The target is an OmpH family outer membrane protein from Flavobacteriales: MKKTIMAVVLMATLGSISAQEVSESVKQVVDHKMAKWEKTLEFSDTQKEQVREVLTKYVTLIEKEQKSMAKDRTNAKEIDAAVAAYKENMKKEAEALLSDDQREKMNAALKASKKQIDVKE

The starting binder is a nanobody, numbered sequentially along its chain: QVQLVESGGGLVRPGGSLRLSCAASGSIFYFDSVGWYRQAPGKQRELVARITLFGSTNYADSVKGRFTISRDNAKNAVYLQMNSLKPEDTAVYYCNARDDLFETEHYWGQGTQVTVSS

Modelled complex:
């Protein structure tokens, strides 16, 4: 019961605190990403609110995972995979809020900004 | 357009230390990750160390225990502390920044030379 309640509370708490108790670090990151996108996409007021909510949700999840690995690397592979999945879902959910024209502009900007250097990871 | 500038390279004897710095024209805090790569003549550029947005780190096996990557958001810089340097650490060291949200592009600096020699 406590573990199940704690999981449900965490999800509800995350949703309910997104407006007021989001960490200052997450707010600053989201503000930066919104400002970067605005240069290219010209969001409507409704889109600004919706995209900010998506970014805040996923950047909060990423913060939790990355701070966890910084303290304890036992699950580093699983944490890296979770972060990659959050980034992919963040992109998909944010793209769904865009018009076809905005998605086309974004994809063109990504192609134009690509810089490929062959590296060993 | 973000510009990255590396500094702190130089000539050092084996067993010595150097501290590399990477400064950005914009805020380095907001990139999804910042890393150090190195390239010796005739070799492929390879990852040395990477620090993520919220502080997790990864290191190449060859540098674990000797090198430490860190970030100072107030100084807008990422550092590579290199201790117990070996001749095989000789390379040009490059700062790399990544932003994965809608951009999968890498930003690279011009590089700084590290030479470990008797």
């Amino acid at each position: 019961m406590k573990k199940t309640i704690m999981a449900v509370v965490l999800m509800a708490t995350l949703g309910s605190i997104s407006a007021q108790e989001v960490s200052e670090s997450v707010k600053q990151v989201v503000d930066h990403k919104m400002a970067k996108w605005e240069k290219t996409l010209e969001f409507s007021d409704t889109q600004k609110e919706q995209v900010r909510e998506v970014l805040t949700k996923y950047v909060t999840l990423i913060e939790k995972e990355q701070k966890s690995m910084a303290k304890d690397r036992t699950n580093a592979k699983e944490i890296d995979a979770a972060v990659a999945a959050y980034k992919e879902n963040m992109k998909k959910e944010a793209e769904a809020l865009l018009s076809d024209d905005q998605r086309e502009k974004m994809n063109a900007a990504l192609k134009a900004s690509k810089k490929q250097i062959d590296v060993k990871e | 357009q973000v510009q990255l500038v590396e500094s702190g390279g130089g000539l050092v004897r084996p067993g010595g230390s150097l501290r590399l710095s990477c400064a950005a024209s914009g805020s380095i805090f907001y990139f999804d990750s910042v890393g150090w790569y190195r390239q010796a003549p005739g070799k492929q550029r390879e990852l040395v160390a990477r620090i993520t947005l919220f502080g997790s780190t990864n290191y190449a096996d060859s540098v674990k225990g000797r090198f430490t990557i860190s970030r100072d958001n107030a100084k807008n810089a990422v550092y590579l502390q290199m201790n117990s340097l070996k001749p095989e650490d000789t390379a040009v060291y490059y700062c790399n920044a990544r932003d994965d949200l809608f951009e999968t592009e890498h930003y690279w600096g011009q590089g700084t030379q590290v030479t470990v020699s008797s």

Every structure and outcome here is a computed prediction about the binding interface, not a measurement.

How does a mutant with F54R and N58H in CDR2 and R98D and F102I in CDR3 compare with the reference, the best design so far? It underperforms the starting nanobody in silico, and its pose changes. Binder F54 lay along the target helix from V59 to K67, whereas arginine pairs with target E88. Binder D98 loses the salt bridge to target E121, as expected from reversing its charge.

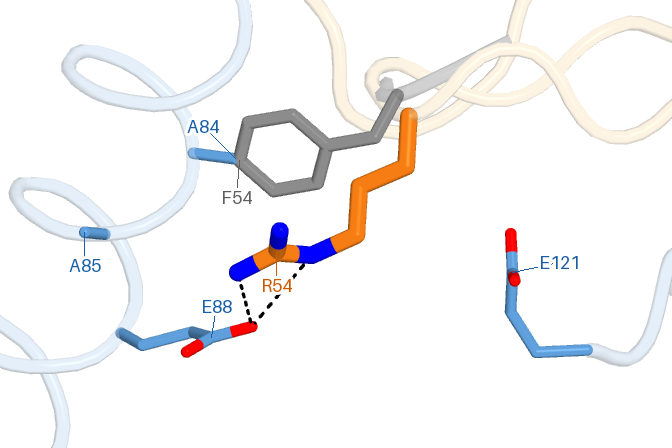
F54R with the old binder laid onto the new pose near target A84, E88 and E121 (old side chain gray, new orange, target blue). The close-ups each come from a single predicted structure, whose polar contacts are dashed; the description keeps to bonds found in a majority of the models.

What happens with F29S in CDR1 and T52S, L53M and G55S in CDR2? Predicted affinity holds about steady, and the reference stays. The small serine at 29 loses touch with target S25 and V29, but binder M53 keeps V29 and reaches I62, perhaps compensating. Binder S52 still hydrogen bonds to target Q66.

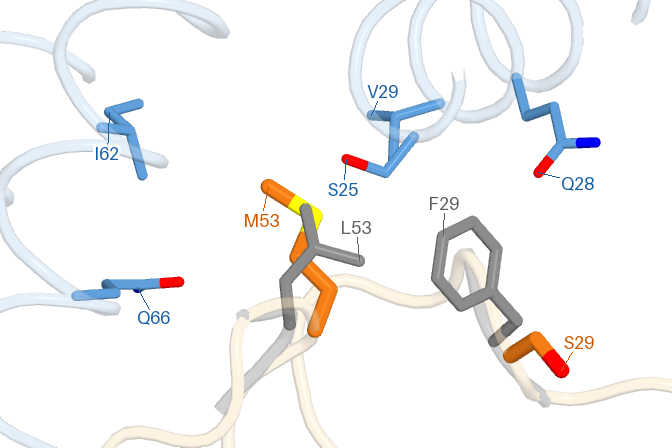
L53M and F29S near target S25, V29 and I62.

What do D32N in CDR1 and R98T, L101R and F102N in CDR3 do together? They are predicted to destabilize the complex greatly. The mutant cannot be placed reliably, so only the old contacts offer clues. Charges that paired with target K33 and E121 disappear, and polar side chains replace the hydrophobic ones against target W37, M90 and M106.

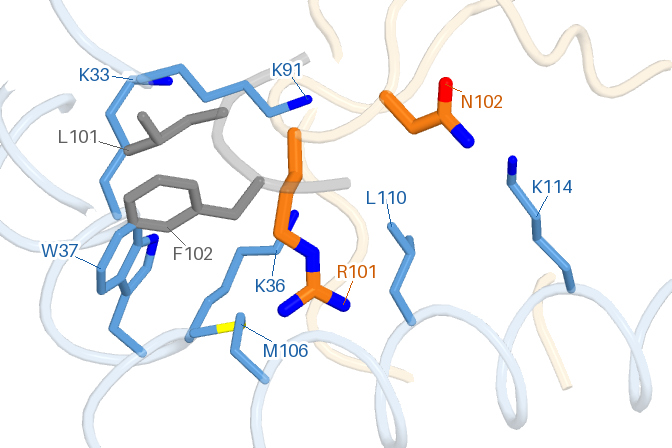
L101R and F102N near target W37, K91 and M106.

How does the binder respond to Y30F in CDR1 with F54Y in CDR2? It is predicted to bind far worse, with no dependable pose. One ring loses a hydroxyl beside target Q28 and H32, and the other gains one beside V59 and I62. Burying a hydroxyl may be costly, but neither mutation is tested alone.

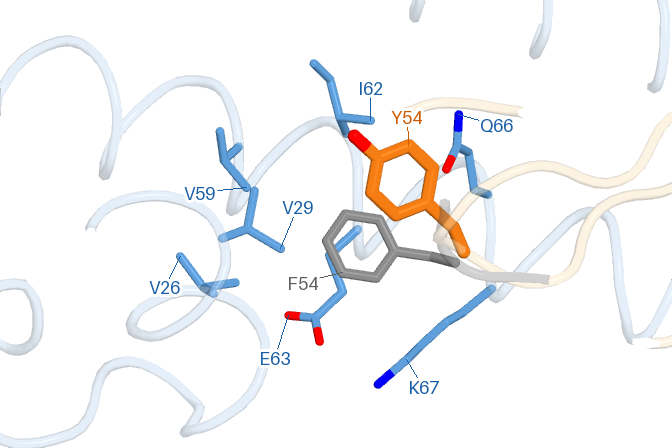
F54Y laid onto the earlier pose, near target V59, I62 and Q66.

And Y30T with F54L, at the same positions? Predicted affinity falls sharply, and the placement is again uncertain. Both rings give way to smaller side chains, which probably cover less of the target around H32 and I62.

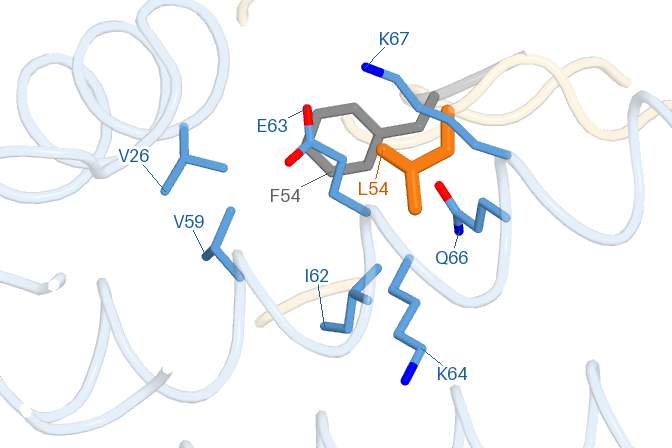
F54L laid onto the earlier pose, near target V59, I62 and Q66.

What follows from F102L and E105D in CDR3? The mutant roughly matches the reference in silico and is not kept. Binder L102 holds on to target W37 and M106 but lets go of E95, while D105 forms a salt bridge with target K36. Either leucine is an adequate hydrophobic substitute or the new bridge offsets a loss.

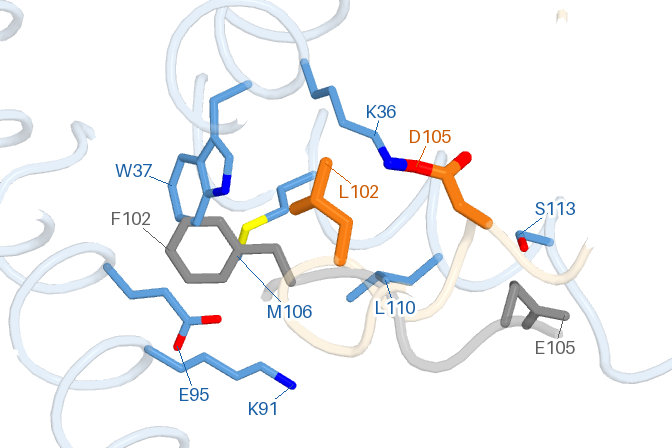
F102L and E105D near target K36, W37 and M106.

How does D32Y in CDR1 fare alongside D100V, F102V and E105F in CDR3? The set is predicted to weaken binding severely, and no trustworthy pose emerges. It removes the aspartates that paired with target K33 and K87 and shrinks the side chain against W37. Stripping acids from beside these lysines is a plausible cause.

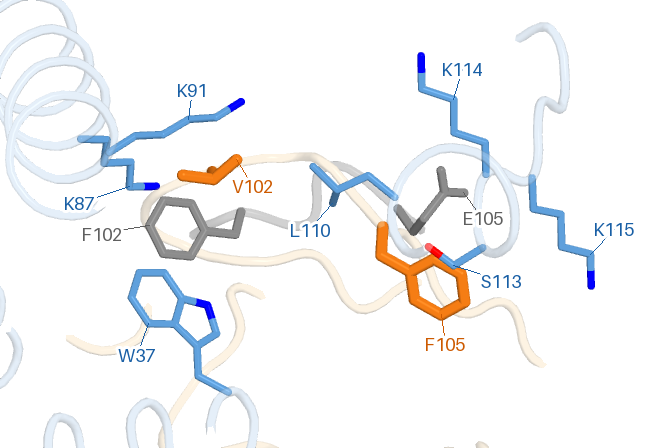
F102V and E105F laid onto the earlier pose, near target W37, K87 and K114.

What if F54Y in CDR2 is paired with F102Y in CDR3? This mutant underperforms badly in silico, without a reliable placement. Both phenylalanines touched partly hydrophobic surfaces, around target I62 and W37 respectively, where a hydroxyl may lack a partner. F54Y is shared with an earlier large loss, which casts suspicion on it.

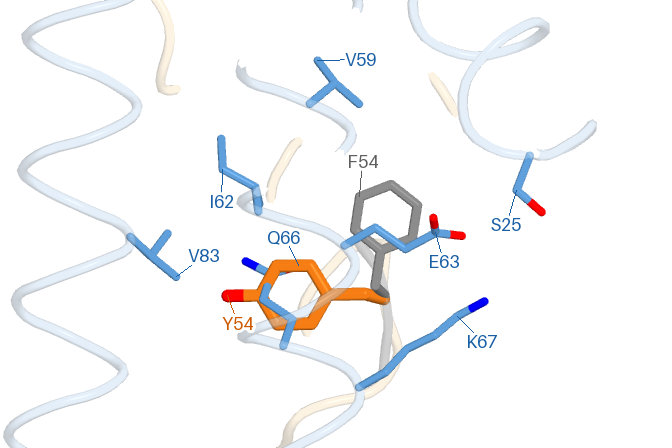
F54Y laid onto the earlier pose, near target I62, E63 and Q66.

Where do N58D in CDR2 and R98W in CDR3 lead? Predicted affinity falls. Position 58 has no lasting contact before or after, and tryptophan cannot replace the salt bridge from binder R98 to target E121. Framework residue Y37 of the binder also loses its hydrogen bond to E121, so weaker anchoring there may be responsible.

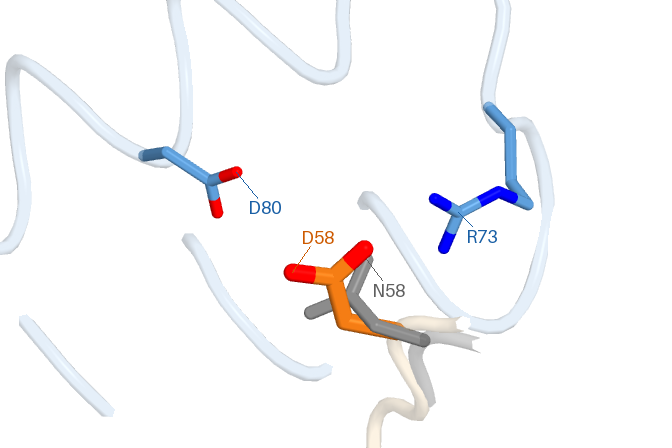
N58D near target R73 and D80.

What is the effect of T52A in CDR2 with H106Q in CDR3? The pair is predicted to strengthen binding, and this mutant becomes the reference. Binder A52 still rests against target Q66, although the threonine's hydrogen bond is gone. Binder Q106 meets target Q116, where histidine had no regular partner, and binder T57 adds a hydrogen bond to target R73. These gains may outweigh the lost bond.

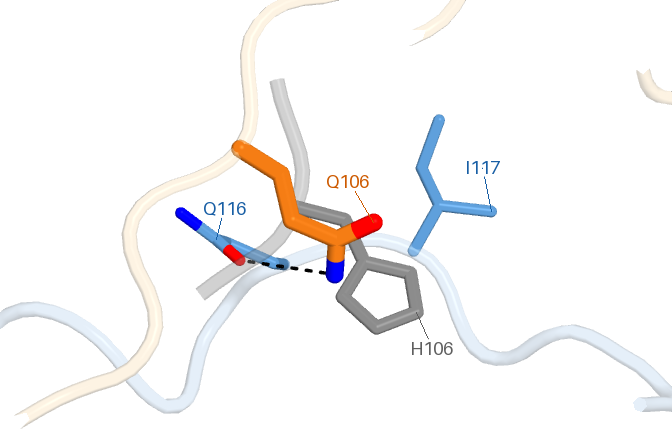
H106Q near target Q116 and I117.

On that background, what do L53V in CDR2 and E103Y in CDR3 do? They are predicted to stabilize the complex, and both are carried forward. Binder Y103 covers target A109 as well as L110, nonpolar residues that should suit a ring better than a carboxylate. The shorter V53 only grazes target V29. Elsewhere, binder F54 reaches target S25 and binder R50 pairs with target E121.

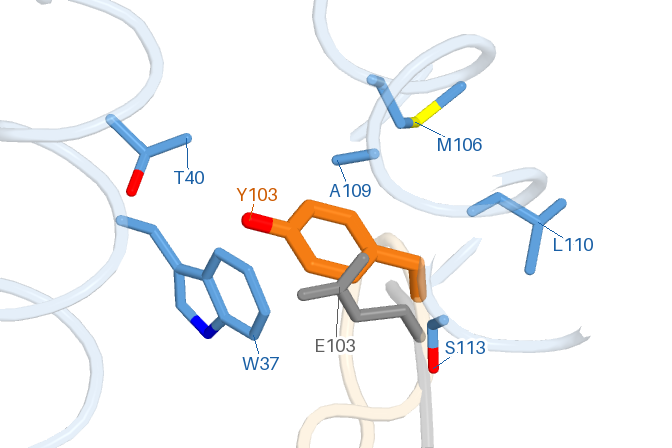
E103Y near target W37, A109 and L110.

How does a mutant combining D32Q in CDR1, F54E and S56M in CDR2, and E105Q in CDR3 perform? It is predicted to bind much worse, and its position is unresolved. Neutral glutamines cannot keep the salt bridges that binder D32 and E105 make with target K33 and K36 in the reference. F54E also puts a charge where the ring met target V26, V29, V59 and I62.

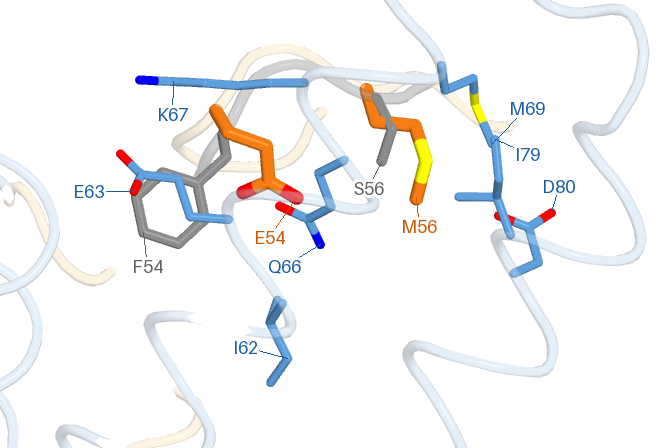
F54E and S56M laid onto the earlier pose, near target I62, E63 and M69.

What comes of G55A and S56D in CDR2 with L101I and F102D in CDR3? Predicted affinity drops steeply. Binder residues 101 and 102 both leave target W37, with I101 moving to K87, M90 and K91 and D102 pairing with K91. Binder D56 bridges to target R73 but sits near the like-charged D80. The new salt bridges apparently cannot repay the lost hydrophobic contact.

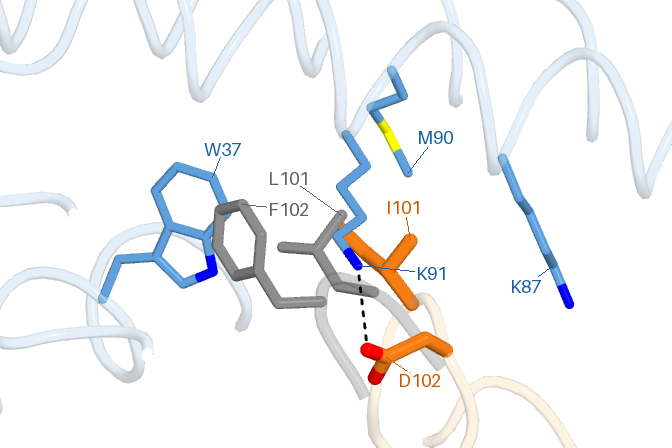
F102D and L101I, with the old binder laid onto the new pose, near target W37, M90 and K91.

What about F54L in CDR2 with E105F in CDR3? The mutant greatly underperforms in silico. Binder L54 retains target I62, E63 and Q66 but no longer reaches S25, V26, V29 or V59, suggesting that the ring is needed to span both helices. Binder F105 touches target K36 and S113 but forfeits the salt bridge, and binder S56 slips off target Q66 and M69.

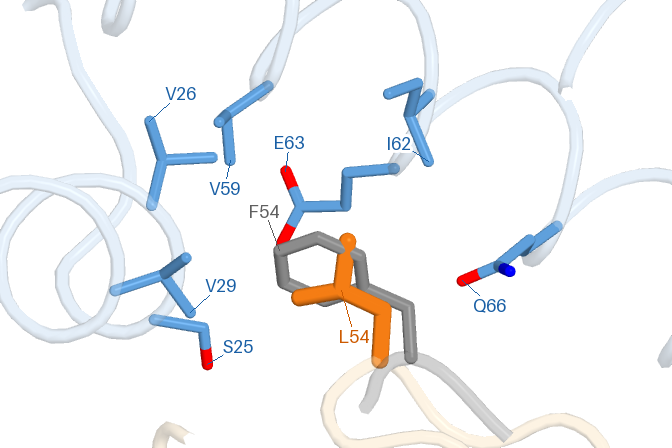
F54L near target V26, V29, V59 and I62.

How do Y30L in CDR1 and V53S in CDR2 compare with the reference? Predicted binding is about unchanged, so neither is kept. Binder L30 loses the hydrogen bond to target Q28 but lies against Q28, V29 and H32, suggesting that an aromatic ring is optional here. Position 53 had little contact to lose.

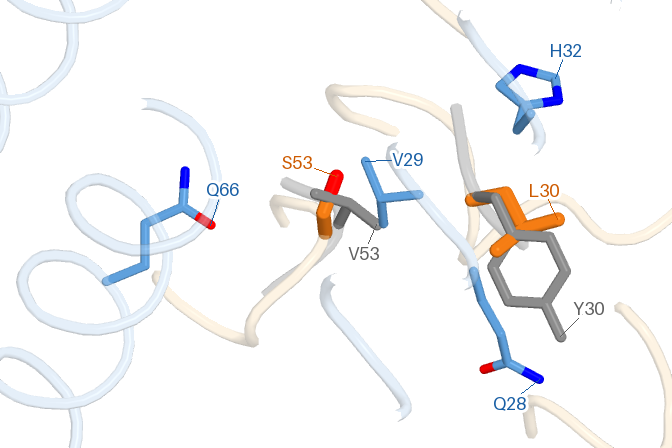
Y30L and V53S near target Q28, V29 and H32.

What results from Y30T and F31S in CDR1, N58H in CDR2 and R98P in CDR3? The combination is predicted to destabilize the complex markedly. Binder T30 only brushes target V29 and H32, H58 drops the reference's hydrogen bond to target D80, and P98 loses the salt bridge to target E121. Binder S31 gains hydrogen bonds to target H32 and K33, but these seem insufficient.

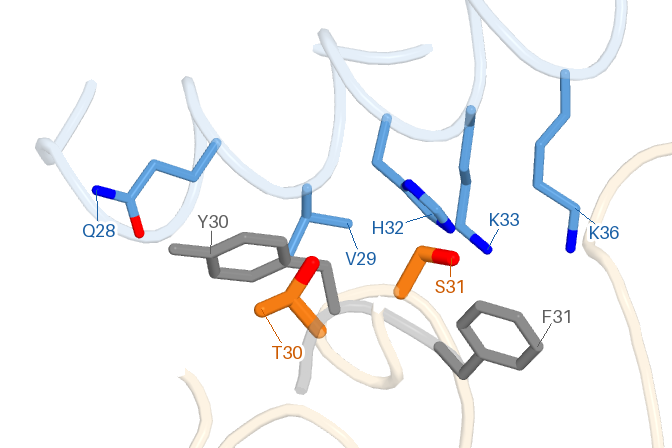
F31S and Y30T near target V29, H32 and K33.

How does the binder fare with F31L in CDR1, N58Q in CDR2, and D99N and D100E in CDR3? It outperforms the reference in silico and replaces it. The longer binder E100 forms a salt bridge with target K87, which aspartate no longer reached, and its backbone hydrogen bonds to target K33. Binder N99 trades salt bridges to target K33 and K36 for a hydrogen bond to K33, while L31 and Q58 make only faint contact. E100 may drive the gain, though it is not isolated.

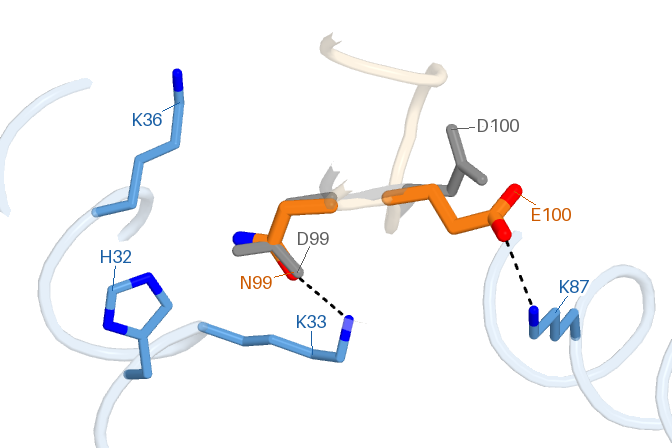
D99N and D100E near target K33, K36 and K87.

What do S56H in CDR2 and L101M, F102V and Y103V in CDR3 change? Predicted affinity falls, and the reference stands. Binder M101 loses target L55 and M90, V102 loses L41, A94, E95 and L98, and V103 loses W37. Binder H56 gains a hydrogen bond to target D80, but the thinner hydrophobic contact probably matters more.

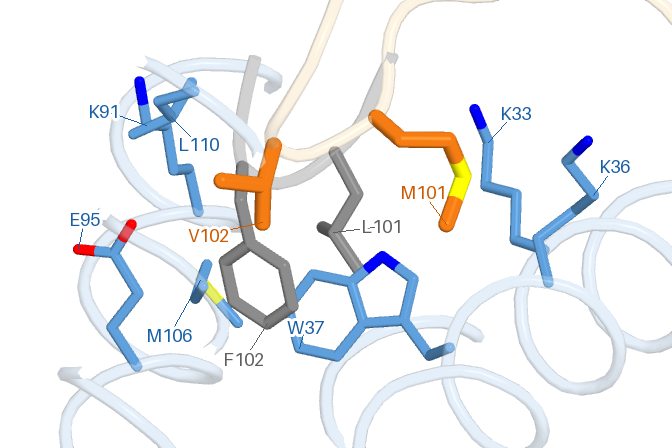
F102V and L101M near target W37, E95 and M106.

The best design carries F31L, T52A, L53V, N58Q, D99N, D100E, E103Y and H106Q. It has a confidently modelled interface and is predicted to bind far better than the starting nanobody: QVQLVESGGGLVRPGGSLRLSCAASGSIFYLDSVGWYRQAPGKQRELVARIAVFGSTQYADSVKGRFTISRDNAKNAVYLQMNSLKPEDTAVYYCNARNELFYTEQYWGQGTQVTVSS

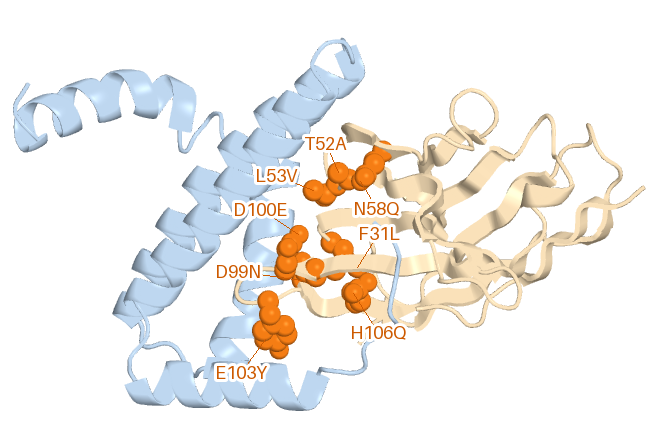
The final complex, with the target pale blue, the binder pale orange and side chains that differ from the start as orange spheres.

For this target, the predictions favor large hydrophobic side chains at two sites. Binder F54 spans the helices bearing target V26 and V29 and target V59 and I62, and every mutant that replaces it fares worse, though always with other mutations present. In CDR3, binder L101, F102 and Y103 surround target W37 and extend to M90, M106 and L110. Leucine appears tolerable at 102.

Around these sites, the predictions favor acidic binder residues at 32, 100 and 105, facing target K33, K87 and K36. Position 30 seems to need a sizeable side chain against target H32, while small ones suffice at 52 and 53. The binder's framework residues Y37, Q44, R45, L47 and W108, never mutated, hold the target's tail from I117 to E121. Binder R98 is worth keeping, since every mutant lacking it underperforms, although its salt bridge is not evident in the final model.

The predictions argue against polar or charged replacements at 54, 101 and 102, against shrinking the hydrophobic CDR3 cluster to valines, and against giving up nonpolar contact for an extra salt bridge.